Editing a minibinder against the chaperone SecB

The target is the protein-export chaperone SecB from Dyadobacter: MASFRIKKVFLVESTFKLDPSVNPGESVEFTLEVVMTNRQTVDETMIISVEVNVNGFGADRIDLLQMAVRMDGLFDLESDLPGPNEDYLANVNAPAIIYPFIREHIASITAKSGIEAILLPPFNFVEQYQKMQERIDAEGEK

The starting design is an 86-residue minibinder: MSEIEEKELEIYDDDENDDYFQQKLATPVLDIAAELARKYGIEELDLEMDEDNNISLYLEFDNGTEAYIDLKKKGEGKFKLKVEIN

The site has two parts. The binder's second strand pairs with the target's N-terminal strand through backbone hydrogen bonds, from Leu45 to the target's Ile6, Leu47 to its Phe4 and Met49 to its Ala2. The binder's first helix lies across the target's hydrophobic Ala96, Ile97, Pro100 and Phe101, with the charged Arg103 and Glu104 alongside. Every structure and outcome here is a computed estimate, and none has been measured.

The first mutant, Q23N with E44R, is a far poorer predicted binder than the start. In the binder's helix, Gln23 rests against the target's Ala96, and on its strand, Glu44 forms a salt bridge with the target's Arg5. Asparagine shortens the first reach and arginine turns the second pairing into like charges. Either could hurt, and no reliable pose emerges to tell them apart.

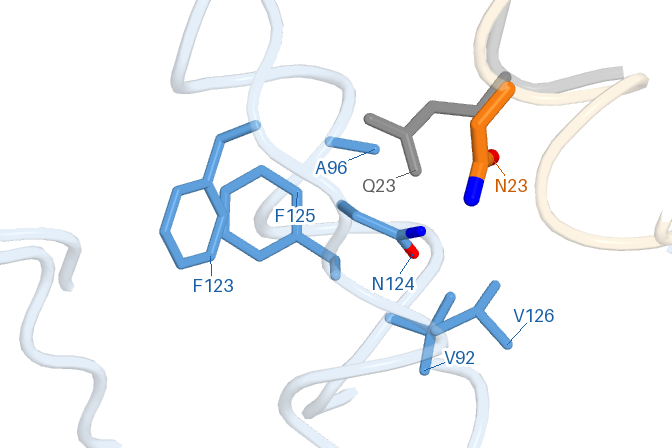
Q23N near the target's Ala96 and Phe123, with the old side chain in gray, the new one in orange and target residues in blue. Each close-up shows one of several predicted models, with close polar atoms joined by dashes; a bond that most other predictions lack is treated as absent in the text.

D19Y with L45F is far inferior by the score. In the helix, Tyr19 trades a hydrogen bond to the target's Tyr88 for packing against that ring and Val126. On the strand, Phe45 still touches the target's Ile6 but loses the backbone bond to it and the contact with Phe101. The binder's Asp46 also leaves Arg5, and Met49 loses its backbone bond, suggesting that the paired strands are pried apart.

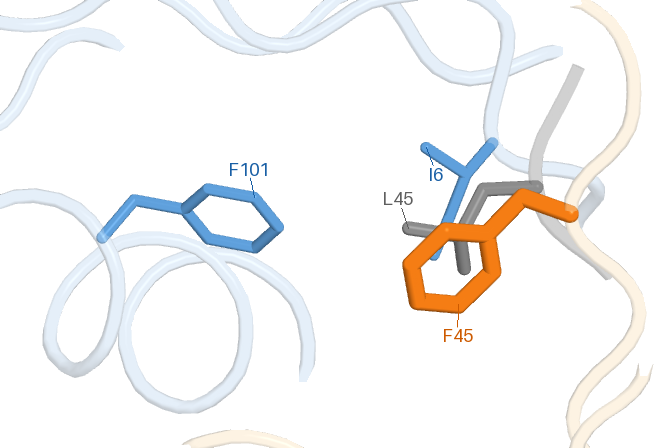
L45F beside the target's Ile6 and Phe101.

Combining A33L and E51Q also gives a much poorer predicted binder, with no dependable pose. The binder's helical Ala33 only grazes the target's Phe101, as its loop residue Glu51 does Met1. Such faint contacts do not explain the result.

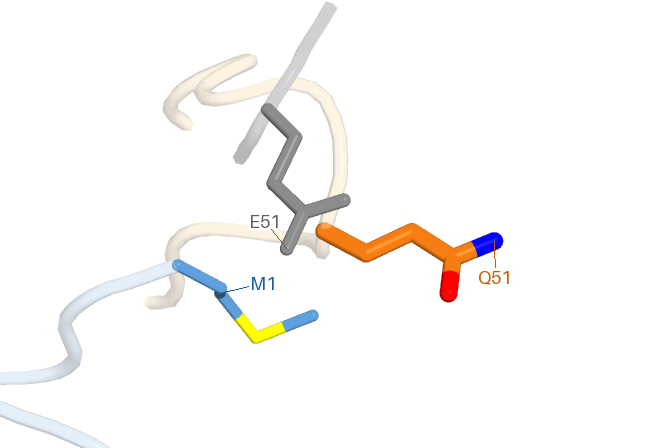
E51Q near the target's Met1, with the mutant laid onto the earlier design's pose.

Y20F, A37V, L45Y and L47F together are far inferior by the score, and the binder cannot be placed with confidence. In its helix, Tyr20 lies against the target's Asn124 and Val126, and Ala37 brushes Phe101. Its two strand leucines cover the target's Ile6, Phe101, Phe4 and Ile97. Two added rings may crowd that seam, though four edits leave the cause open.

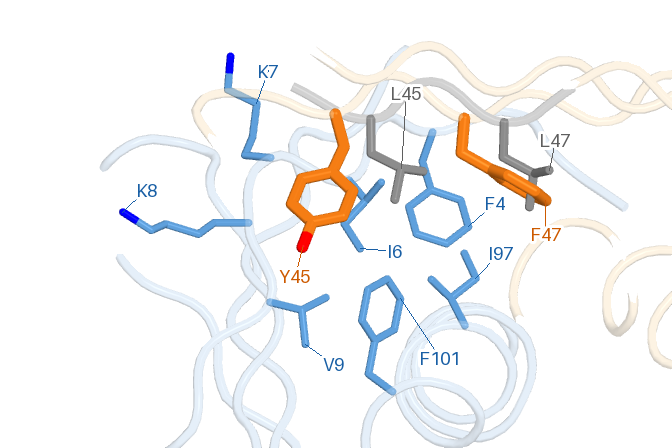
L45Y and L47F among the target's Phe4, Ile6, Ile97 and Phe101.

D31H with L45I makes a poorer predicted binder. In the helix, His31 leans on the target's Pro100 and Arg103 but gives up the salt bridge to the latter. Ile45 touches the target's Ile6 and Lys7 instead of Ile6 and Phe101, and all three backbone bonds between the strands disappear. Isoleucine usually suits strands, but branching so near the backbone may fit this spot badly.

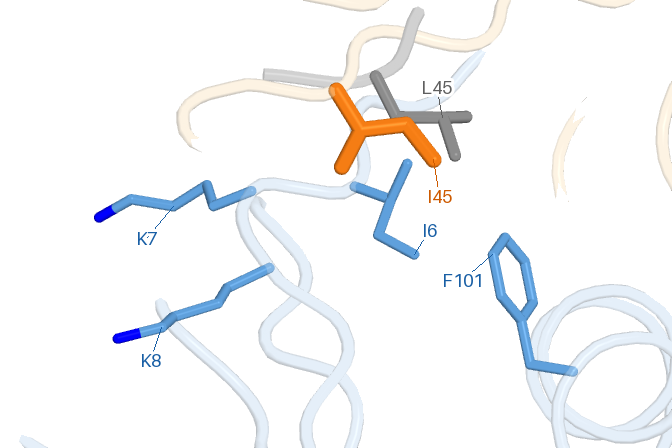
L45I near the target's Ile6, Lys7 and Phe101.

The strand edits D46E and E48K are superior by the score, and both carry forward into the running best. Glu46, one carbon longer than aspartate, keeps the salt bridge with the target's Arg5 and adds a hydrogen bond to Ser3. Lys48 holds the old contact with Ser3 and also reaches the target's Met1. Longer polar side chains plausibly span the paired strands better, though neither edit is tested alone.

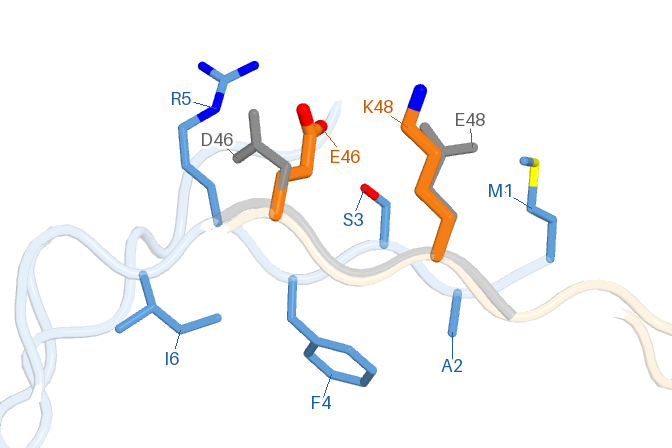
D46E and E48K opposite the target's Met1, Ser3 and Arg5.

I42L with M49I scores about level with the running best and is not kept. In the binder's loop, Leu42 retains contact with the target's Phe101 and adds Val9, plus a backbone hydrogen bond to Lys8. On the strand, Ile49 stays bonded to the target's Ala2 but loses methionine's packing against Phe4. The gain and loss may cancel.

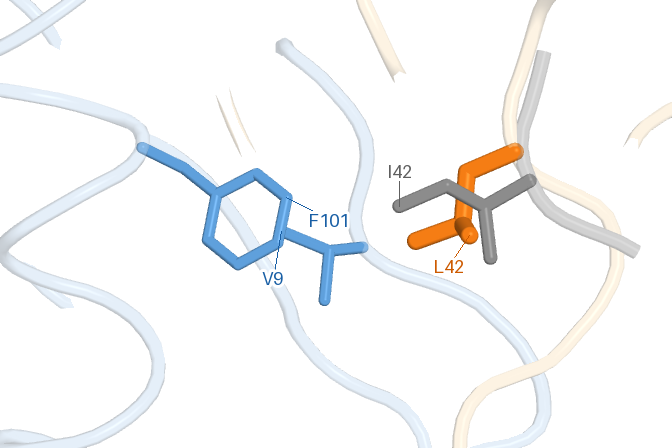
I42L beside the target's Val9 and Phe101.

With N17M and M49V, predicted binding is much poorer and the pose is uncertain. The binder's loop residue Asn17 only skims the target's Val126 and Gln130, while Met49 lies on Phe4. Valine is too short to imitate methionine, but Ile49 has just lost that contact without a similar fall, so the loop edit may share the blame.

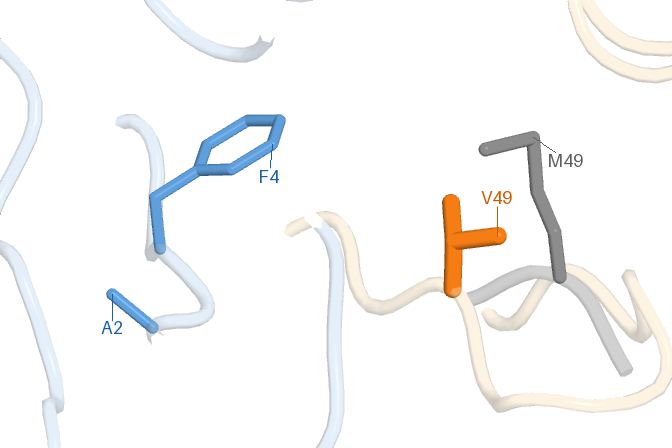
M49V near the target's Ala2 and Phe4.

N17F with L47W is far inferior by the score, again without a trustworthy pose. The binder's Leu47 sits mid-strand against the target's Phe4 and Ile97, where tryptophan may be too bulky. Phe17 also puts a greasy ring in a loop at the fringe of the site, so the cause remains unsettled.

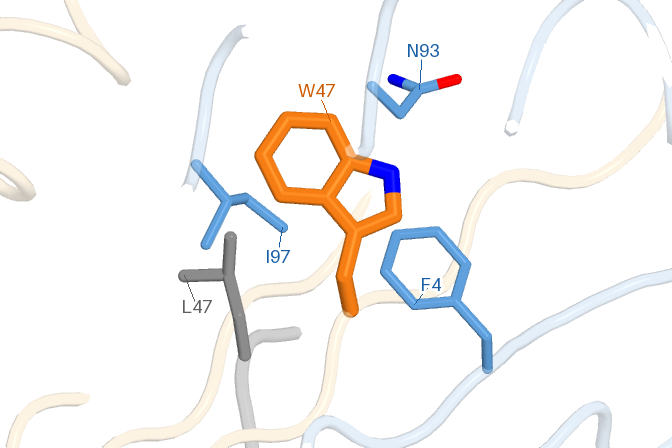
L47W among the target's Phe4, Asn93 and Ile97.

E16G, M49I, L59A and D62E give a better predicted binder, and all four enter the running best. In a binder loop, Glu62 makes a salt bridge with the target's Lys8, where the shorter aspartate had no steady partner. Ile49 again keeps the backbone bond to Ala2 and drops the Phe4 contact. Positions 16, in a loop, and 59, in the third strand, have no lasting target contact before or after. The new bridge is the most visible gain, but indirect effects could contribute.

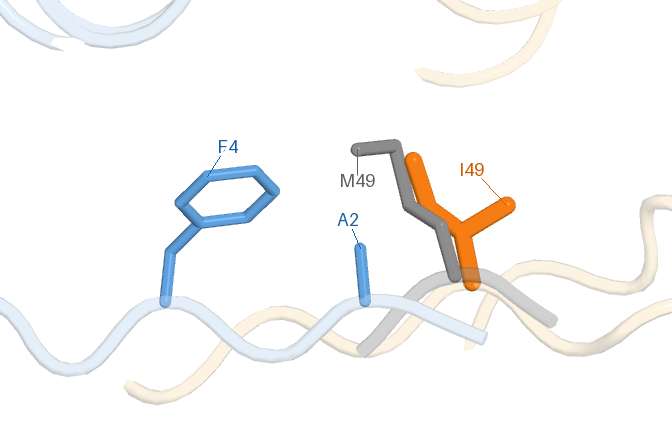
M49I beside the target's Ala2 and Phe4.

T27S with I42L is superior by the score and becomes the running best. In the helix, Thr27 hardly meets the target's Arg103, whereas Ser27 hydrogen-bonds to it, perhaps because the hydroxyl turns more freely without a neighboring methyl. Leu42 adds the target's Val9 to its Phe101 contact, though the backbone bond to Lys8 that Ile42 has by now acquired is lost. I42L earlier belonged to a neutral pair, which hints at a role for serine without isolating it.

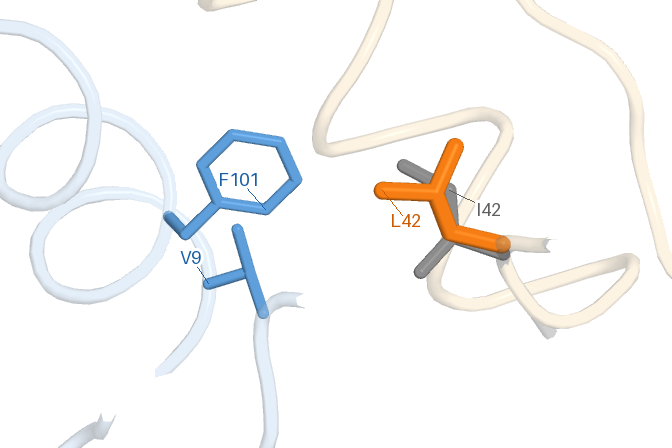
I42L against the target's Val9 and Phe101.

Q23N with D31R is a far poorer predicted binder. In the running best, the helix's Gln23 both rests on the target's Ala96 and hydrogen-bonds to the backbone of Phe123 and Phe125, while the shorter Asn23 merely brushes Phe123. Arg31 replaces an acid paired with the target's Arg103 and finds no steady partner, as expected of like charges. The binder's Tyr20, Glu46 and Leu47 lose contacts too.

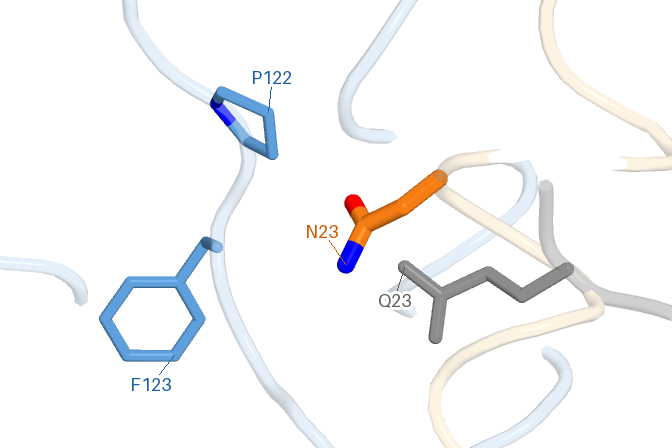
Q23N near the target's Pro122 and Phe123, with the old binder laid onto the new pose.

E46M and D50E, both on the binder's pairing strand, leave the score essentially unchanged and are set aside. Met46 lies along the target's Arg5, giving up the salt bridge and the hydrogen bond to Ser3. Position 50 scarcely touches Met1 with either acid. Packing against arginine's long carbon stem may make up for the lost polar contacts.

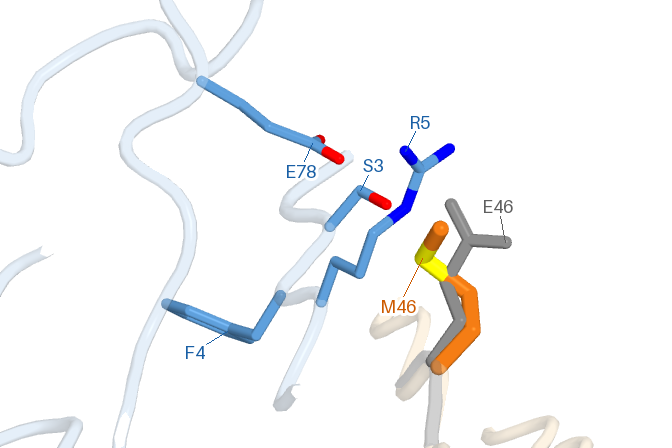
E46M opposite the target's Ser3 and Arg5.

Predicted binding is far poorer for A37I with L45Q, which yields no credible pose. The helix's Ala37 now sits against the target's Phe101, so isoleucine may not have room. Gln45 puts a polar amide where leucine meets the target's hydrophobic Ile6 and Phe101. Both edits could disturb the same patch.

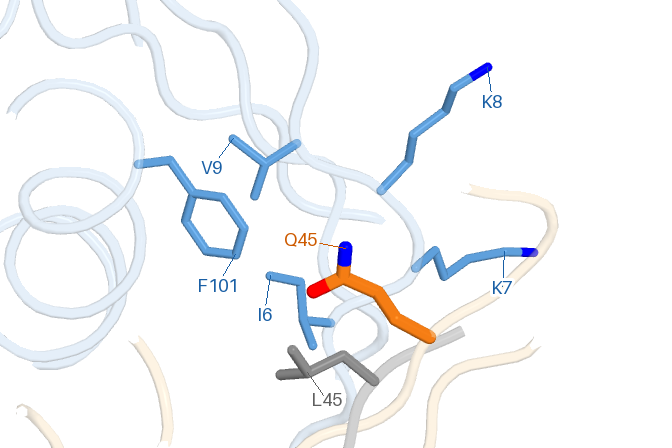
L45Q near the target's Ile6, Val9 and Phe101.

Q23Y with E46N is inferior by the score. The binder's Tyr23 keeps the Ala96 contact and both touches and hydrogen-bonds to the target's Asn93, but loses the bonds to the Phe123 and Phe125 backbone. Asn46 only rests on the target's Arg5. Since Met46 gave up the same polar contacts in a neutral mutant, losing glutamine is the likelier cost.

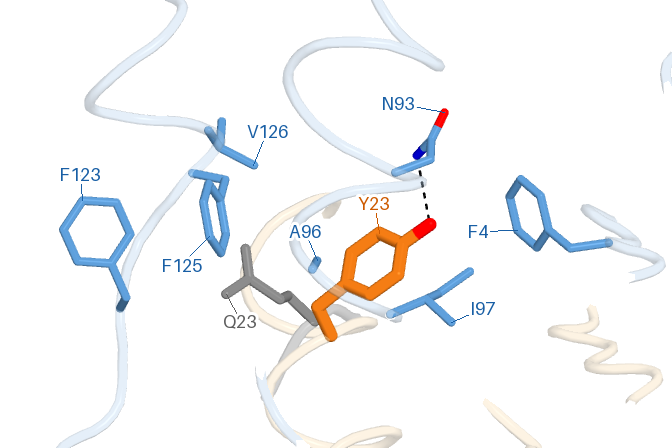
Q23Y among the target's Asn93, Ala96, Phe123 and Phe125.

R38Y with E62P makes a much poorer predicted binder. In the helix, Tyr38 still touches the target's Glu104 and gains hydrogen bonds to Ser108 and Lys112, but cannot form arginine's salt bridge. Pro62 removes the loop's bridge to the target's Lys8, and the binder's Ala34 slips off Glu104. The new bonds apparently do not repay two lost charge pairs, and proline may also reshape the loop.

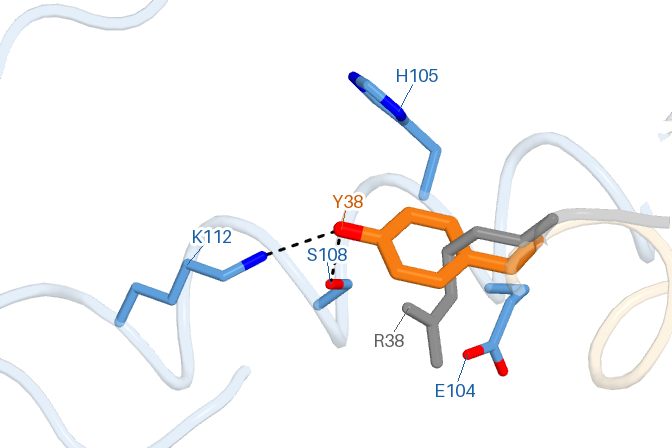
R38Y beside the target's Glu104, Ser108 and Lys112.

N17V with Q23S is inferior by the score. The binder's Val17 only skims the target's Val126. Ser23 hardly reaches Ala96 and makes neither of glutamine's backbone bonds, again suggesting that length matters here. Along the strand, Glu46 loses its bridge to the target's Arg5 and Leu47 its packing on Phe4.

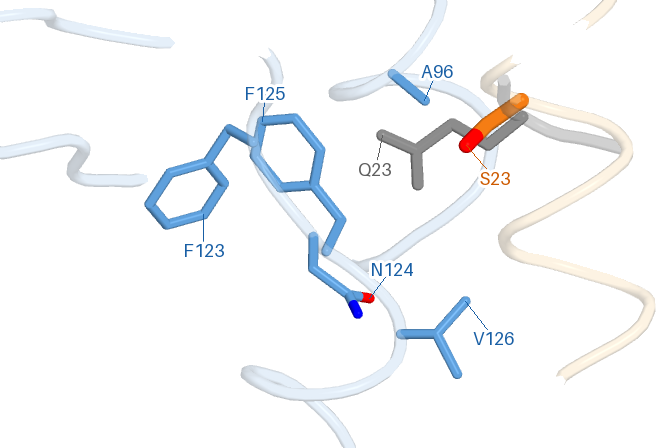
Q23S near the target's Ala96, Phe123 and Phe125.

N17L with S27Y gives a poorer predicted binder. The loop's Leu17 just brushes the target's Asn124. In the helix, Tyr27 exchanges the Arg103 hydrogen bond for packing on the target's Pro100 and Pro122 and a bond to the Phe123 backbone. The binder's Gln23 loses its own bond to Phe123, so tyrosine may be displacing a useful neighbor. The bridge from Glu46 to the target's Arg5 also goes.

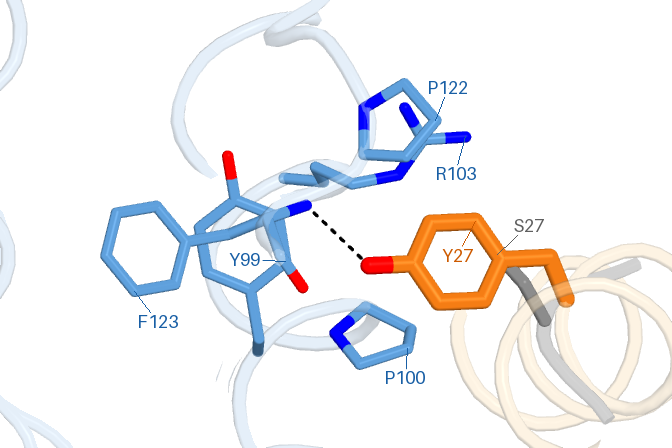
S27Y among the target's Pro100, Arg103, Pro122 and Phe123.

S27D with L45A is neither a better nor a poorer predicted binder, and is not adopted. Asp27 turns the hydrogen bond to the target's Arg103 into a salt bridge, although Glu46 loses its bridge to Arg5. Ala45 no longer reaches the target's Phe101, yet keeps both its packing and its backbone bond with Ile6. Strand pairing may matter more here than filling space, unless Asp27 is masking a cost.

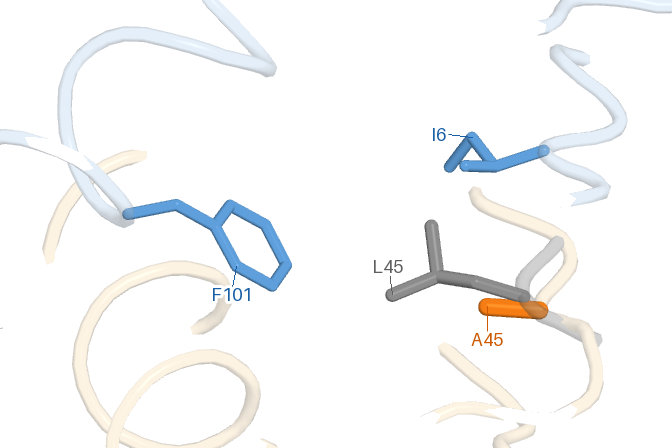
L45A beside the target's Ile6 and Phe101.

The best design overall carries E16G, T27S, I42L, D46E, E48K, M49I, L59A and D62E. It is a far better predicted binder than the start, with a confidently modelled interface.

Its sequence is: MSEIEEKELEIYDDDGNDDYFQQKLASPVLDIAAELARKYGLEELELKIDEDNNISLYAEFENGTEAYIDLKKKGEGKFKLKVEIN

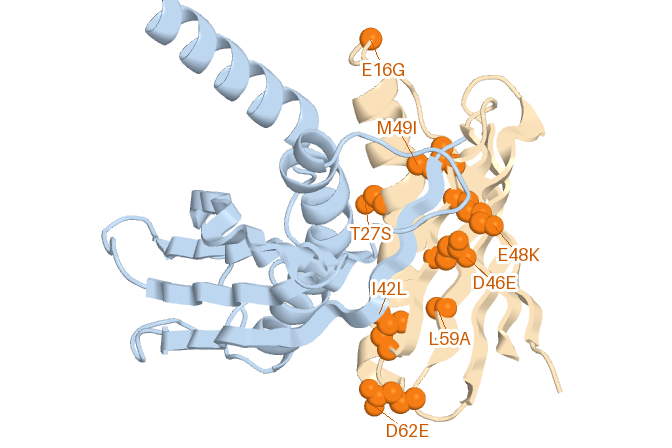
The whole final complex, with the target pale blue, the binder pale orange and side chains that differ from the start as orange spheres.

For this target, the predictions favor an intact strand pairing through binder positions 45, 47 and 49, with modest hydrophobic side chains around it. Leucine suits 45 and 47, with alanine tolerated at 45 in one pairing, and methionine or isoleucine serves at 49. Leu30, Ala34, Ala37 and Leu42 cover the target's Ile97, Pro100, Phe101 and Val9, while Asp19 and Tyr20 meet its Tyr88, Asn124 and Val126.

Around that core, the predictions favor polar groups with the right reach and charge: glutamine at 23 for the target's Phe123 and Phe125 backbone, serine at 27 and aspartate at 31 for Arg103, arginine at 38 for Glu104, and glutamate at 62 for Lys8. Glu46 and Lys48 suit the target's N-terminal strand, though the Arg5 bridge appears replaceable.

The changes to avoid, with the caution that each came alongside other edits, are rings at 45 or 47, isoleucine or glutamine at 45, larger residues at 37, hydrophobic ones at 17, replacing Gln23 or Arg38, and positive charges facing the target's arginines.